# Nanobody edits at the surface of a PaaI family thioesterase

The target was a PaaI family thioesterase from Chloroflexota: MKELKAREKDEPIASFLEMRLVEFSPGYAKVKMPVKKEYLNFNGYIFGGIIMSLVDQAFAYATNSLNFPSVASQINIHFIAAPEVGDDLIGECRVLKNGRRVAVSEMTVSGKGGKLIAKATGTTIPVGNSGGG

The starting nanobody, numbered sequentially rather than by an antibody scheme, was: QVQLVESGGGLVQAGGSLRLSCAASGRTFSRLIIAWFRQAPGKEREFVAAVLRKGNTFYADSVKGRFTISRDNAKNTVFLQMNSLKPEDTAVYYCAAFDVDDDSLVADIEKYWGQGTQVTVSS

Structure prediction before any mutation:
């Protein structure tokens, strides 16, 4: 296996959830995902894990754009409001600090009209550094 | 400190191909992240494709499968191969370089822009 670079089409979970990279620059990513009825629990609320998956995708794009490969160490998320079926969710990640040993990021999920659905912070650790060598 | 010169734009019929080039100078090329952005009249500049220092690539959904970005560190050049062009791809294409230092605030990342090259896709 040559490199860790995977084509976005080779991520079954991203294709399954219909996530699309909409905006990108080093340290920033915006990913769109539709809310489908299949994502709801028996109470009619979207599973928190689905929202977390969108956060994690934006987080991965943004952090790996600065220091590749980087792996997630921690994500802390607050679920603030429920989206509606038929909405497009917007996951955003901004890397705040790109440190040698740890990077710190903030993430949001917003729905129709800019409604705040979730807010998160996270840390990543670069794993391909040759600084020891 | 980094200078970027785009070339390869022009007029092409729908379904055709173009190859854009971005030549960089003034800084060690291999540490730069290079991206293409485009701007159609009356629209905001939008991301097209990026190639990271280690060669990893990212694409906007609207061009995935049709465009390929690559870099040649020996020639200090990034390429954007654009196939299956559509009228909606008509825009000025800008090369951008991002000089990302370790242990830095992302707000302080230095960004460099070329002057742009026009791509026009006729129906």
């Amino acid at each position: 296996m040559k490199e860790l670079k995977a084509r976005e089409k080779d991520e079954p979970i991203a294709s399954f959830l219909e996530m699309r990279l909409v905006e990108f620059s080093p340290g920033y990513a915006k990913v769109k995902m539709p809310v489908k009825k299949e994502y709801l629990n028996f109470n009619g609320y979207i599973f928190g894990g689905i929202i977390m998956s969108l956060v994690d995708q934006a987080f991965a794009y943004a952090t790996n754009s600065l220091n590749f490969p980087s792996v997630a160490s921690q994500i802390n998320i607050h679920f603030i409001a429920a989206p509606e079926v038929g909405d497009d969710l917007i996951g955003e990640c901004r890397v705040l600090k790109n440190g040698r040993r740890v990077a710190v990021s903030e993430m949001t999920v917003s729905g129709k009209g800019g409604k705040l659905i979730a807010k998160a912070t996270g840390t990543t650790i670069p794993v391909g550094n040759s600084g020891g060598g | 400190q980094v200078q970027l010169v785009e070339s390869g734009g022009g007029l092409v019929q729908a379904g055709g191909s173009l190859r854009l080039s971005c030549a960089a100078s003034g800084r060690t090329f291999s540490r730069l992240i290079i991206a293409w952005f485009r701007q159609a009249p009356g629209k905001e500049r939008e991301f097209v494709a990026a190639v990271l220092r280690k060669g990893n690539t990212f694409y906007a959904d609207s061009v995935k499968g049709r465009f390929t970005i690559s870099r040649d560190n020996a020639k200090n050049t990034v390429f954007l191969q654009m196939n299956s062009l559509k009228p909606e791809d008509t825009a000025v294409y800008y090369c951008a370089a991002f000089d990302v230092d370790d242990d830095s605030l992302v707000a302080d990342i230095e960004k460099y822009w070329g002057q742009g090259t026009q791509v026009t896709v006729s129906s």

Every structure and binding effect described here was predicted by computation, not measured.

## CDR2 and CDR3 near the target's Phe68 and Asn98

The first mutant combined K54Q in CDR2 with S104N in CDR3 and performed on a par with the starting design in silico. The binder's Lys54 had hydrogen-bonded to the backbone of the target's Phe68, a residue that glutamine only brushed. Asn104 kept serine's main-chain hydrogen bond to the target's Asn98, and the binder's Val106 gained one to the target's Leu96. Loss and gain may have cancelled out. The starting design remained the running best.

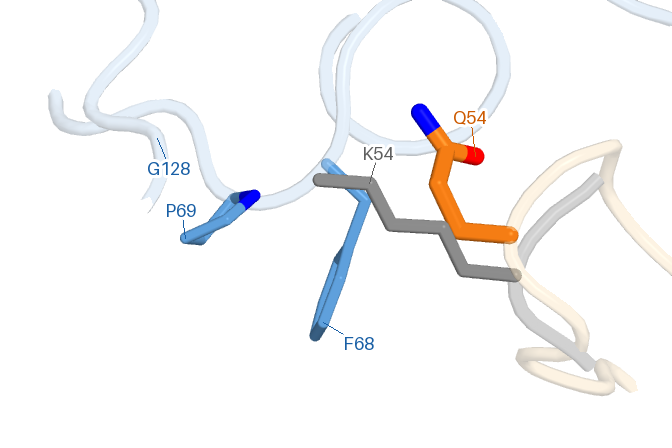
K54Q beside the target's Phe68, Pro69 and Gly128, with the old side chain gray, the new one orange and the target's residues blue. These views use one predicted model apiece and draw its polar contacts as dashes; the description keeps to bonds found in a majority of the models.

L52F with N56F, both in CDR2, underperformed in silico. The binder's Leu52 had rested against the target's Ser65, and its Asn56 against the target's Phe68. Two aromatic rings may have crowded this spot, but the mutant could not be placed reliably on the target, so its contacts were unknown.

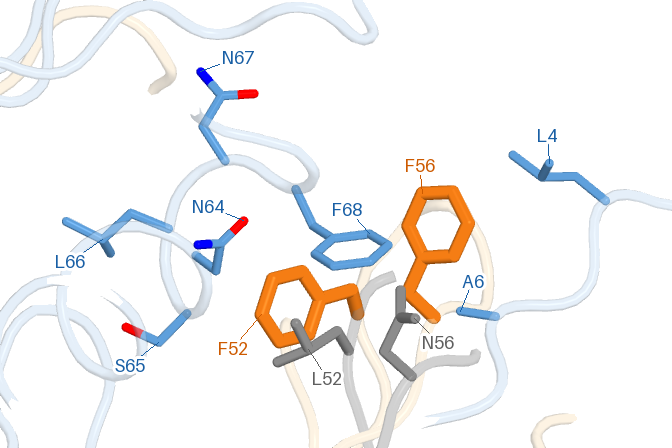
L52F and N56F near the target's Leu4, Ser65, Leu66 and Phe68.

A pair of tryptophans, T57W and S104W, also underperformed the running best. Thr57 in CDR2 had made no lasting contact, while Ser104 bonded through its backbone to the target's Asn98. Such a bond gains nothing directly from a bigger side chain, and a bulky ring could disturb it. With the binding mode uncertain, neither edit could be singled out.

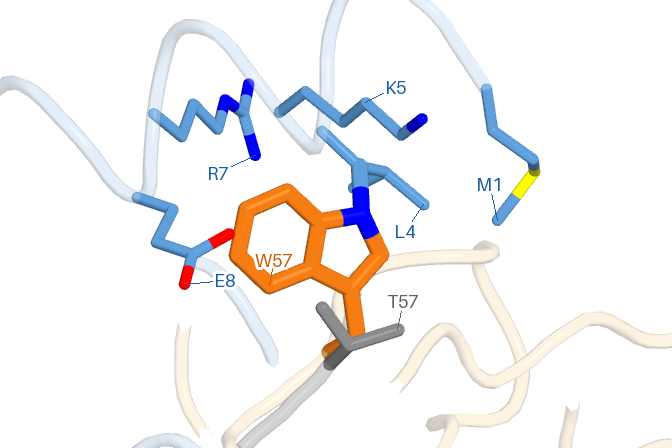
T57W near the target's Met1, Leu4, Lys5, Arg7 and Glu8.

The mutant carrying L52K and L105Y underperformed and had no dependable predicted placement. Lysine put a charge where the binder's Leu52 had lain against the target's Ser65, and tyrosine enlarged a CDR3 residue that had only grazed the target's Leu96 and Lys97. Both replacements of Leu52 had now appeared in weaker mutants, suggesting that leucine suited the site, although neither was tested alone.

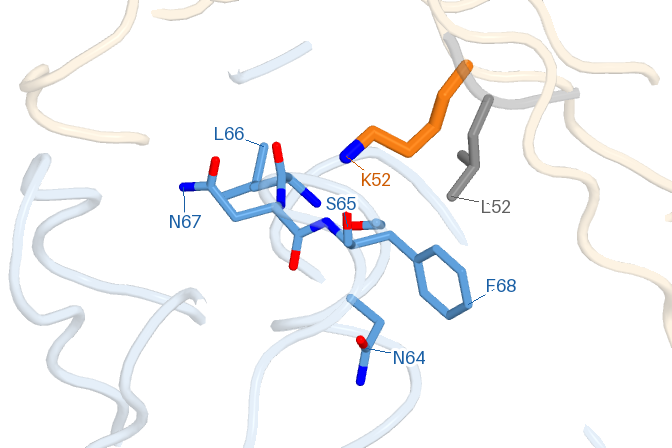
L52K alongside the target's Asn64, Ser65, Leu66, Asn67 and Phe68.

## The surface around the target's Pro26, Leu66 and Lys97

T57Q and F98L together underperformed in silico. Position 57 had offered no stable contact to lose, whereas Phe98 in CDR3 had leaned on the target's Pro26. Aromatic faces pair well with proline rings, and leucine may have been a poor substitute, but the predicted complex was too uncertain to show this.

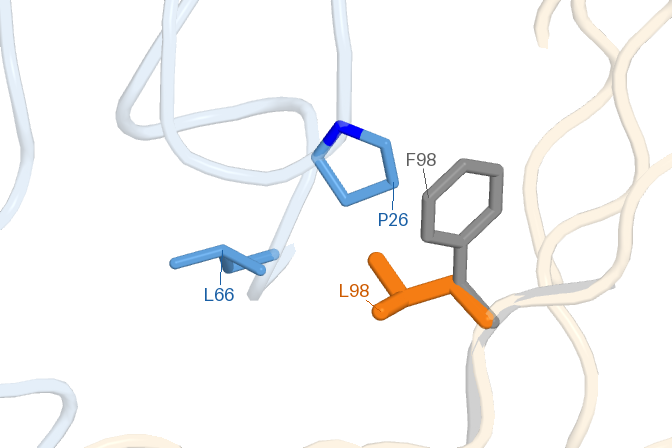
F98L near the target's Pro26 and Leu66, with the mutant laid onto the earlier design's pose.

Two CDR3 edits, D103T and V106Q, gave another mutant that underperformed. The binder's Asp103 had formed a salt bridge with the target's Lys97 and a backbone hydrogen bond with its Asn98, while the binder's Val106 sat against the target's Val95. Threonine removed the charge needed for the bridge, and glutamine made a hydrophobic contact point polar. Either could explain why no convincing binding mode emerged.

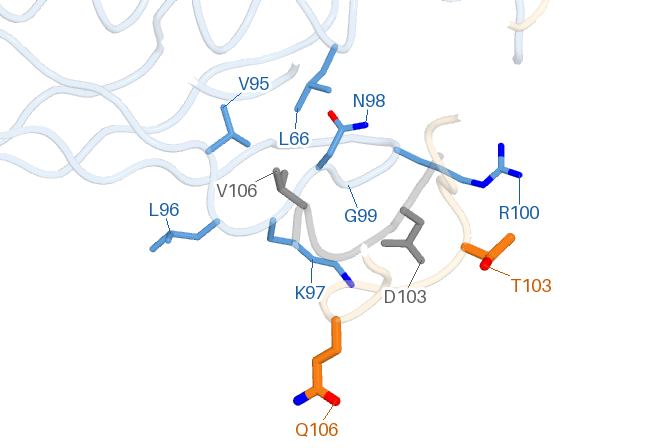
V106Q and D103T along the target's Val95 to Arg100 and Leu66, with the mutant laid onto the earlier design's pose.

V100I with S104N roughly matched the running best in silico and was not kept. Ile100 touched the target's Leu66 as valine had, so the extra carbon appeared tolerable. This time Asn104 lacked the backbone bond and only skimmed the target's Lys97 and Asn98. New contacts elsewhere may have compensated: the binder's Lys54 hydrogen-bonded to the target's Asn129, and the binder's Phe58 reached the target's Asn64.

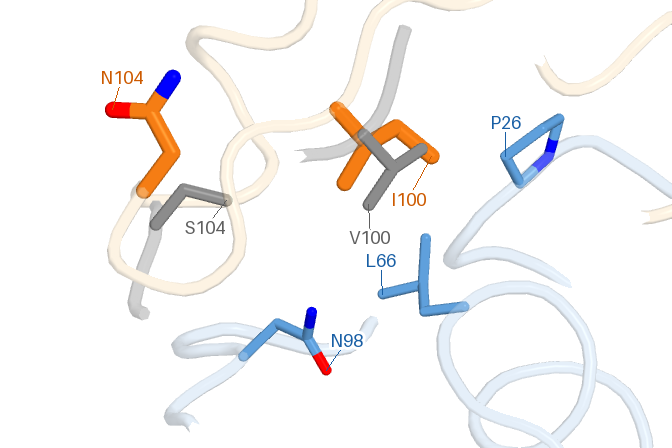
V100I and S104N with the target's Pro26, Leu66 and Asn98.

With K54Y and D102S, the nanobody underperformed, and its position on the target became unclear. Tyrosine replaced the lysine that had bonded to the backbone of the target's Phe68. Serine removed the charge with which the binder's Asp102 had paired with the target's Arg100. Since glutamine had been tolerated at position 54, the lost salt bridge or tyrosine's bulk seemed likelier causes than the absence of lysine itself.

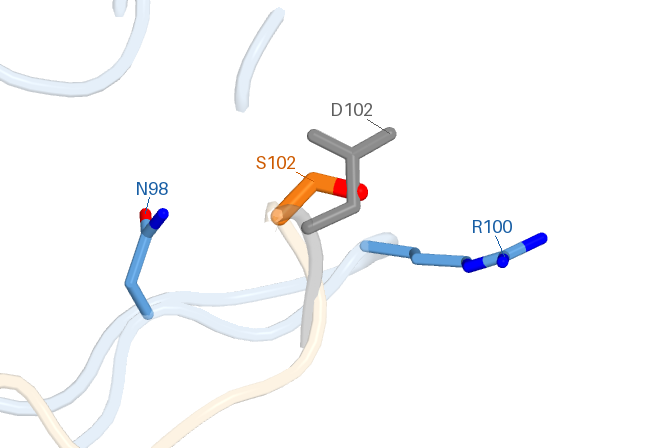
D102S next to the target's Asn98 and Arg100.

The CDR3 edits F98T and I109V likewise underperformed in silico. Both shrank a side chain: Phe98 had covered the target's Pro26, and Ile109 had just reached the target's Pro26 and Leu66. No trustworthy complex was obtained, but the outcome echoed the mutant containing F98L and was consistent with this nonpolar patch needing to stay covered.

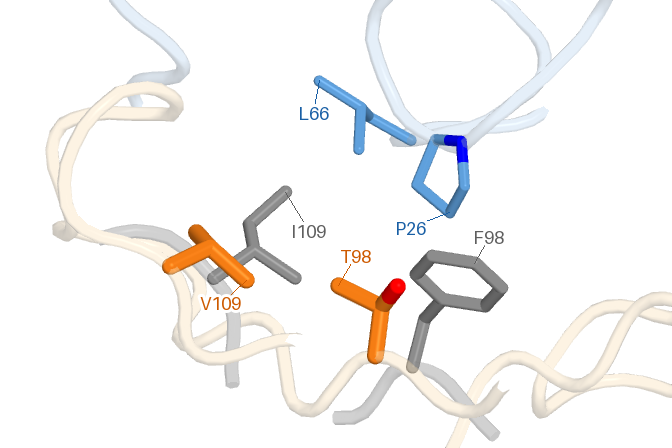
F98T and I109V facing the target's Pro26 and Leu66.

R53H paired with D101Y underperformed the running best. Arg53 in CDR2 had hydrogen-bonded to the backbone of the target's Leu66, which the shorter histidine might not reach. Asp101 in CDR3 had made only glancing contact with the target's Asn98. The mutant's placement was too doubtful to reveal which edit mattered.

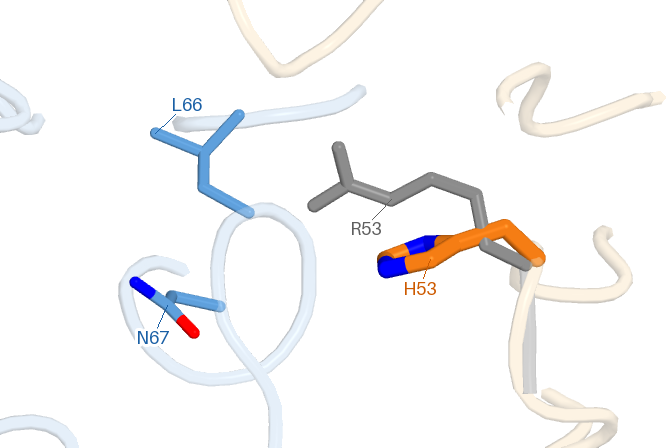
R53H near the target's Leu66 and Asn67, with the mutant laid onto the earlier design's pose.

D101H and S104W made a mutant that underperformed as well, again without a clear binding mode. Both edits put rings near the target's Asn98, which the binder's Asp101 had brushed and its Ser104 had bonded to. Tryptophan at 104 and replacement of Asp101 had each now featured twice in weaker mutants, hinting that this part of CDR3 took rings poorly.

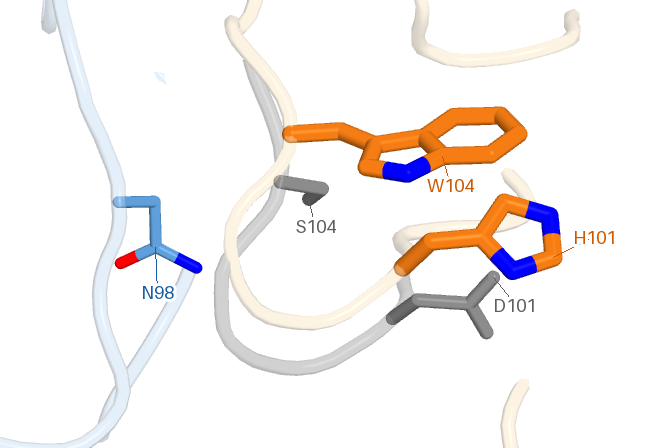
S104W and D101H around the target's Asn98.

## Contacts with the target's Phe24, Leu66 and Leu21

F58I in CDR2 with I109F in CDR3 outperformed the starting design in silico and became the running best. Ile58 kept phenylalanine's contacts with the target's Phe24 and Tyr61, so an aromatic ring was apparently unnecessary there. Phe109 settled against the target's Leu66 and Asn98, where isoleucine had only grazed its Pro26 and Leu66. The binder's Val106 also gained a backbone bond to the target's Leu96. Fuller nonpolar contact at 109 was a plausible reason for the gain, but the two edits were never separated.

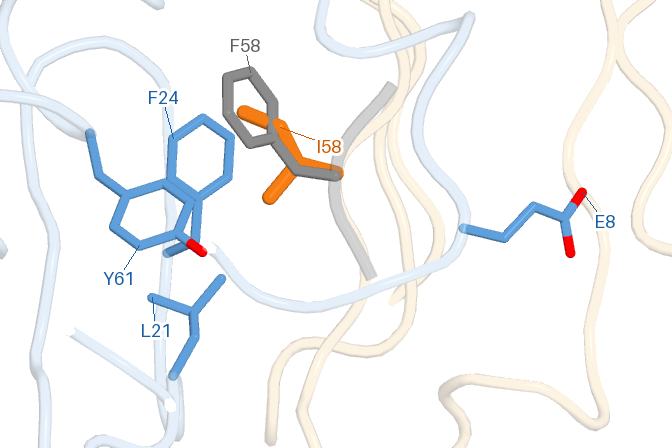
F58I among the target's Glu8, Leu21, Phe24 and Tyr61.

On this new background, Y59R and S104K made no appreciable difference in silico and were set aside. The binder's Arg59, like tyrosine, hardly met the target's Leu21. Lys104 lost serine's backbone bond to the target's Asn98 and only skimmed its Lys97. Main-chain bonds from the binder's Asp61 and Asp103, to the target's Leu21 and Asn98 respectively, also disappeared. In return, the binder's Asp102 hydrogen-bonded to the target's Lys97 and Asn98, and the binder's Val106 reached the target's Leu66. The interface seemed to have exchanged one set of contacts for a comparable one.

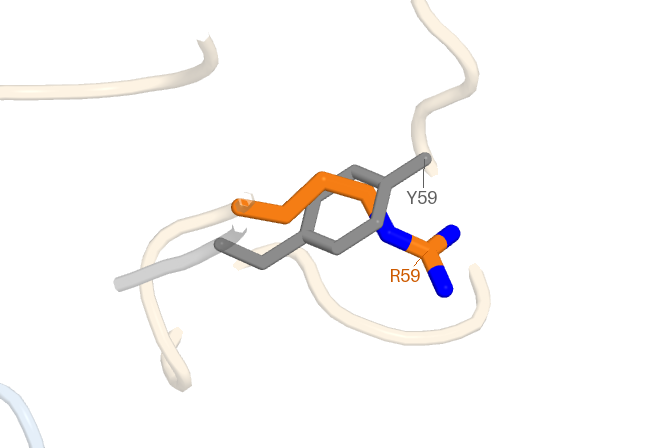
Y59R, with no target residue close enough to be drawn.

## CDR2 beside the target's N-terminal helix

N56P with L105P came out level with the running best in silico and was not carried forward. The binder's Pro56 kept asparagine's contact with the target's Phe68 and added one with its Leu4. In CDR3, Leu105 had lain against the target's Lys97, but Pro105 scarcely touched the target's Leu96, and the binder's Asp103 and Ser104 lost their backbone bonds to the target's Asn98. Proline restricts the main chain and lacks an amide hydrogen, so a cost in CDR3 may have masked a benefit in CDR2.

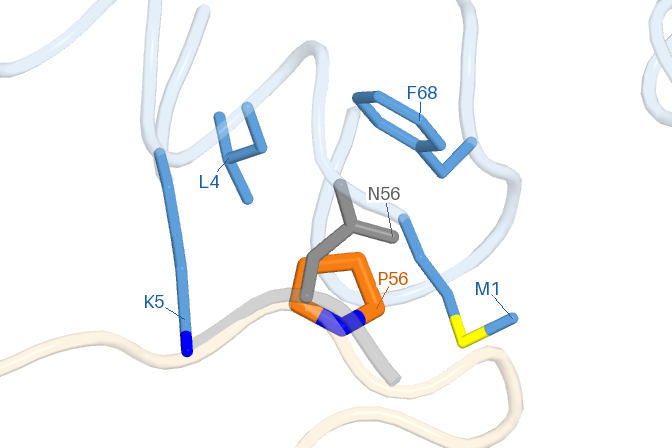
N56P near the target's Met1, Leu4, Lys5 and Phe68.

Combining N56P with T57N outperformed the running best by a wide margin in silico, and this mutant took its place. The binder's Pro56 now lay against both Arg7 and Phe68 of the target. Asn57 lightly touched the target's Glu8, where threonine had held no consistent contact. The binder's Leu52 also reached the target's Phe24, while its Lys54 gave up the bond to the backbone of the target's Phe68. Proline may have stiffened CDR2 and supplied a compact nonpolar surface, but neither edit was tested alone, so the credit belonged to the pair.

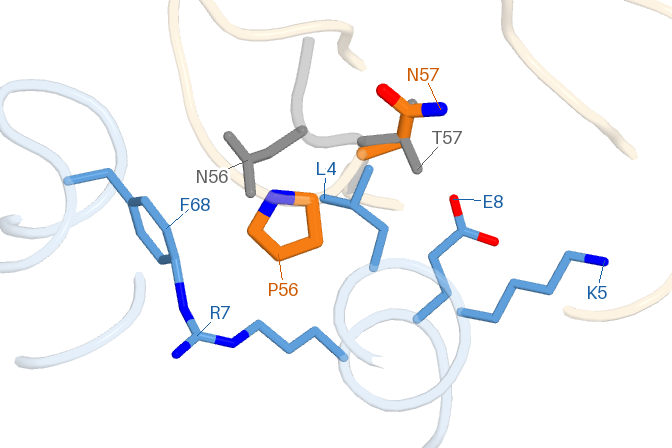
N56P and T57N beside the target's Leu4, Lys5, Arg7, Glu8 and Phe68.

## The target's Val95 strand and the patch facing CDR2

The CDR3 edits L105Q and A107L underperformed the new running best in silico. Gln105 kept leucine's contact with the target's Lys97 and added a hydrogen bond to it. Leu107 reached the target's Leu66 and Val95, whereas alanine had made no regular contact. However, the binder's Asp103 lost its salt bridge to the target's Lys97 and its backbone bond to the target's Asn98, and the binder's Val106 lost its bond to the target's Leu96. The new local contacts apparently did not repay the disruption along the loop.

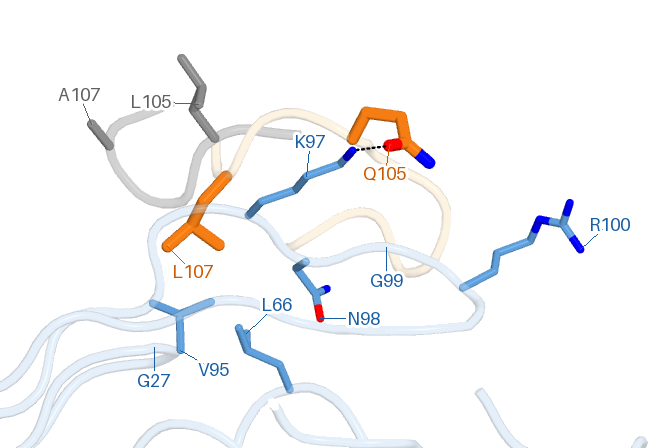
L105Q and A107L near the target's Leu66, Val95, Lys97 and Asn98, with the old binder laid onto the new pose.

A50T with G55H, both in CDR2, underperformed severely. Thr50 touched the target's Phe24 as alanine had, and His55 met the target's Asn64 and Phe68, where glycine had only brushed the latter. Farther away, the binder's Asp61 lost its backbone bond to the target's Leu21, and the bridge between the binder's Asp103 and the target's Lys97 broke. Enlarging two small residues may have wedged the surfaces apart, or the loop may have needed glycine's flexibility. The contacts at the edited sites did not explain the drop.

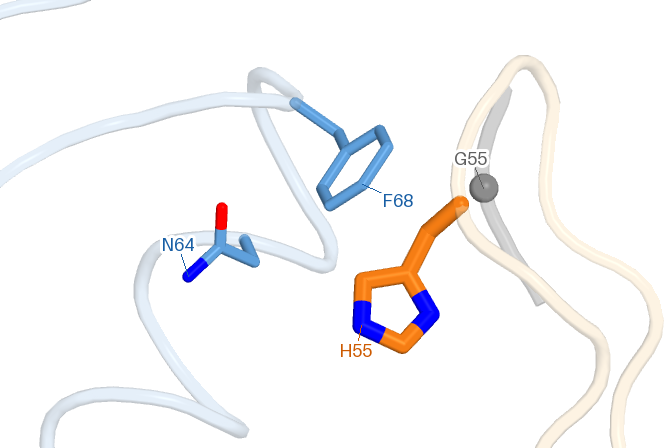
G55H beside the target's Asn64 and Phe68.

V100I together with A107L heavily underperformed the running best in silico. The binder shifted on the target, with Ile100 touching the target's Pro26 instead of the Leu66 that valine had met, and Leu107 contacting the target's Val95. The binder's Asp103 lost its bridge to the target's Lys97, and both it and Ser104 lost their backbone bonds to the target's Asn98. V100I had been tolerated on the starting background, whereas both mutants containing A107L lost Asp103's interactions. That cast suspicion on bulk at 107 without isolating it.

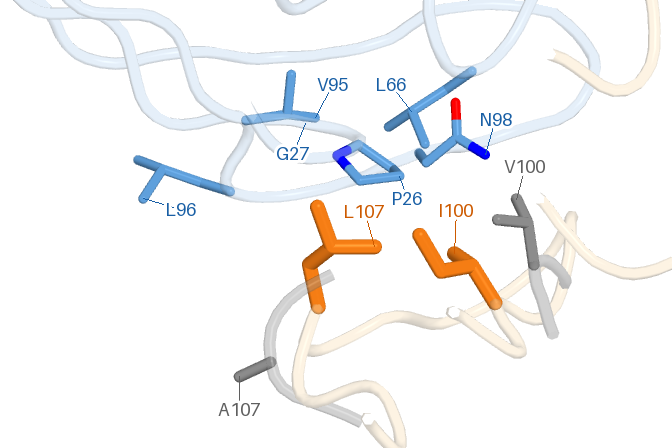
V100I and A107L near the target's Pro26, Leu66, Val95, Leu96 and Asn98.

## What this target wants from a binder

The overall best design carried N56P, T57N, F58I and I109F. It far outperformed the start in silico, although its predicted interface was only moderately confident.

Its sequence was: QVQLVESGGGLVQAGGSLRLSCAASGRTFSRLIIAWFRQAPGKEREFVAAVLRKGPNIYADSVKGRFTISRDNAKNTVFLQMNSLKPEDTAVYYCAAFDVDDDSLVADFEKYWGQGTQVTVSS

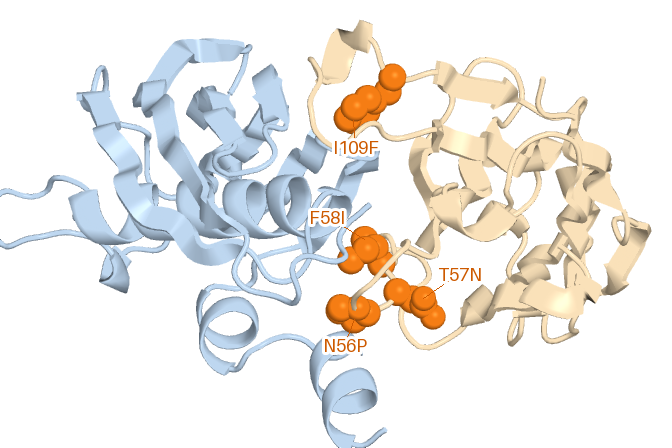
The whole final complex, with the target pale blue, the binder pale orange and the side chains that differ from the start as orange spheres.

The predictions favored nonpolar cover for the target's Phe24, supplied by the binder's Phe47, Ala50, Leu52 and Ile58. The target's Pro26 was met by Ile33 and an aromatic ring at 98, and its Leu66 by Val100 and Phe109. In CDR2, they favored proline at 56 against the target's Arg7 and Phe68, together with asparagine at 57, and retained Arg53 for its bond to the backbone of the target's Leu66.

In CDR3, they favored an acidic residue at 103 facing the target's Lys97 and a hydrophobic one at 106 against its Val95, with backbone bonds to the target's Leu96 and Asn98. Individual backbone bonds could be lost without a net predicted cost, but every mutant that lost the Lys97 salt bridge underperformed. From the framework, the binder's Asp61 bonded to the backbone of the target's Leu21, and its Lys64 paired with the target's Asp10.

Because edits always came in pairs, the cautions were tentative. The predictions weighed against enlarging the binder's Ala50, Gly55 or Ala107, replacing Leu52, shrinking Phe98, removing the charge at 102 or 103, and placing rings at 101 or 104. Added contacts were favored only where the rest of the modelled interface largely stayed in place.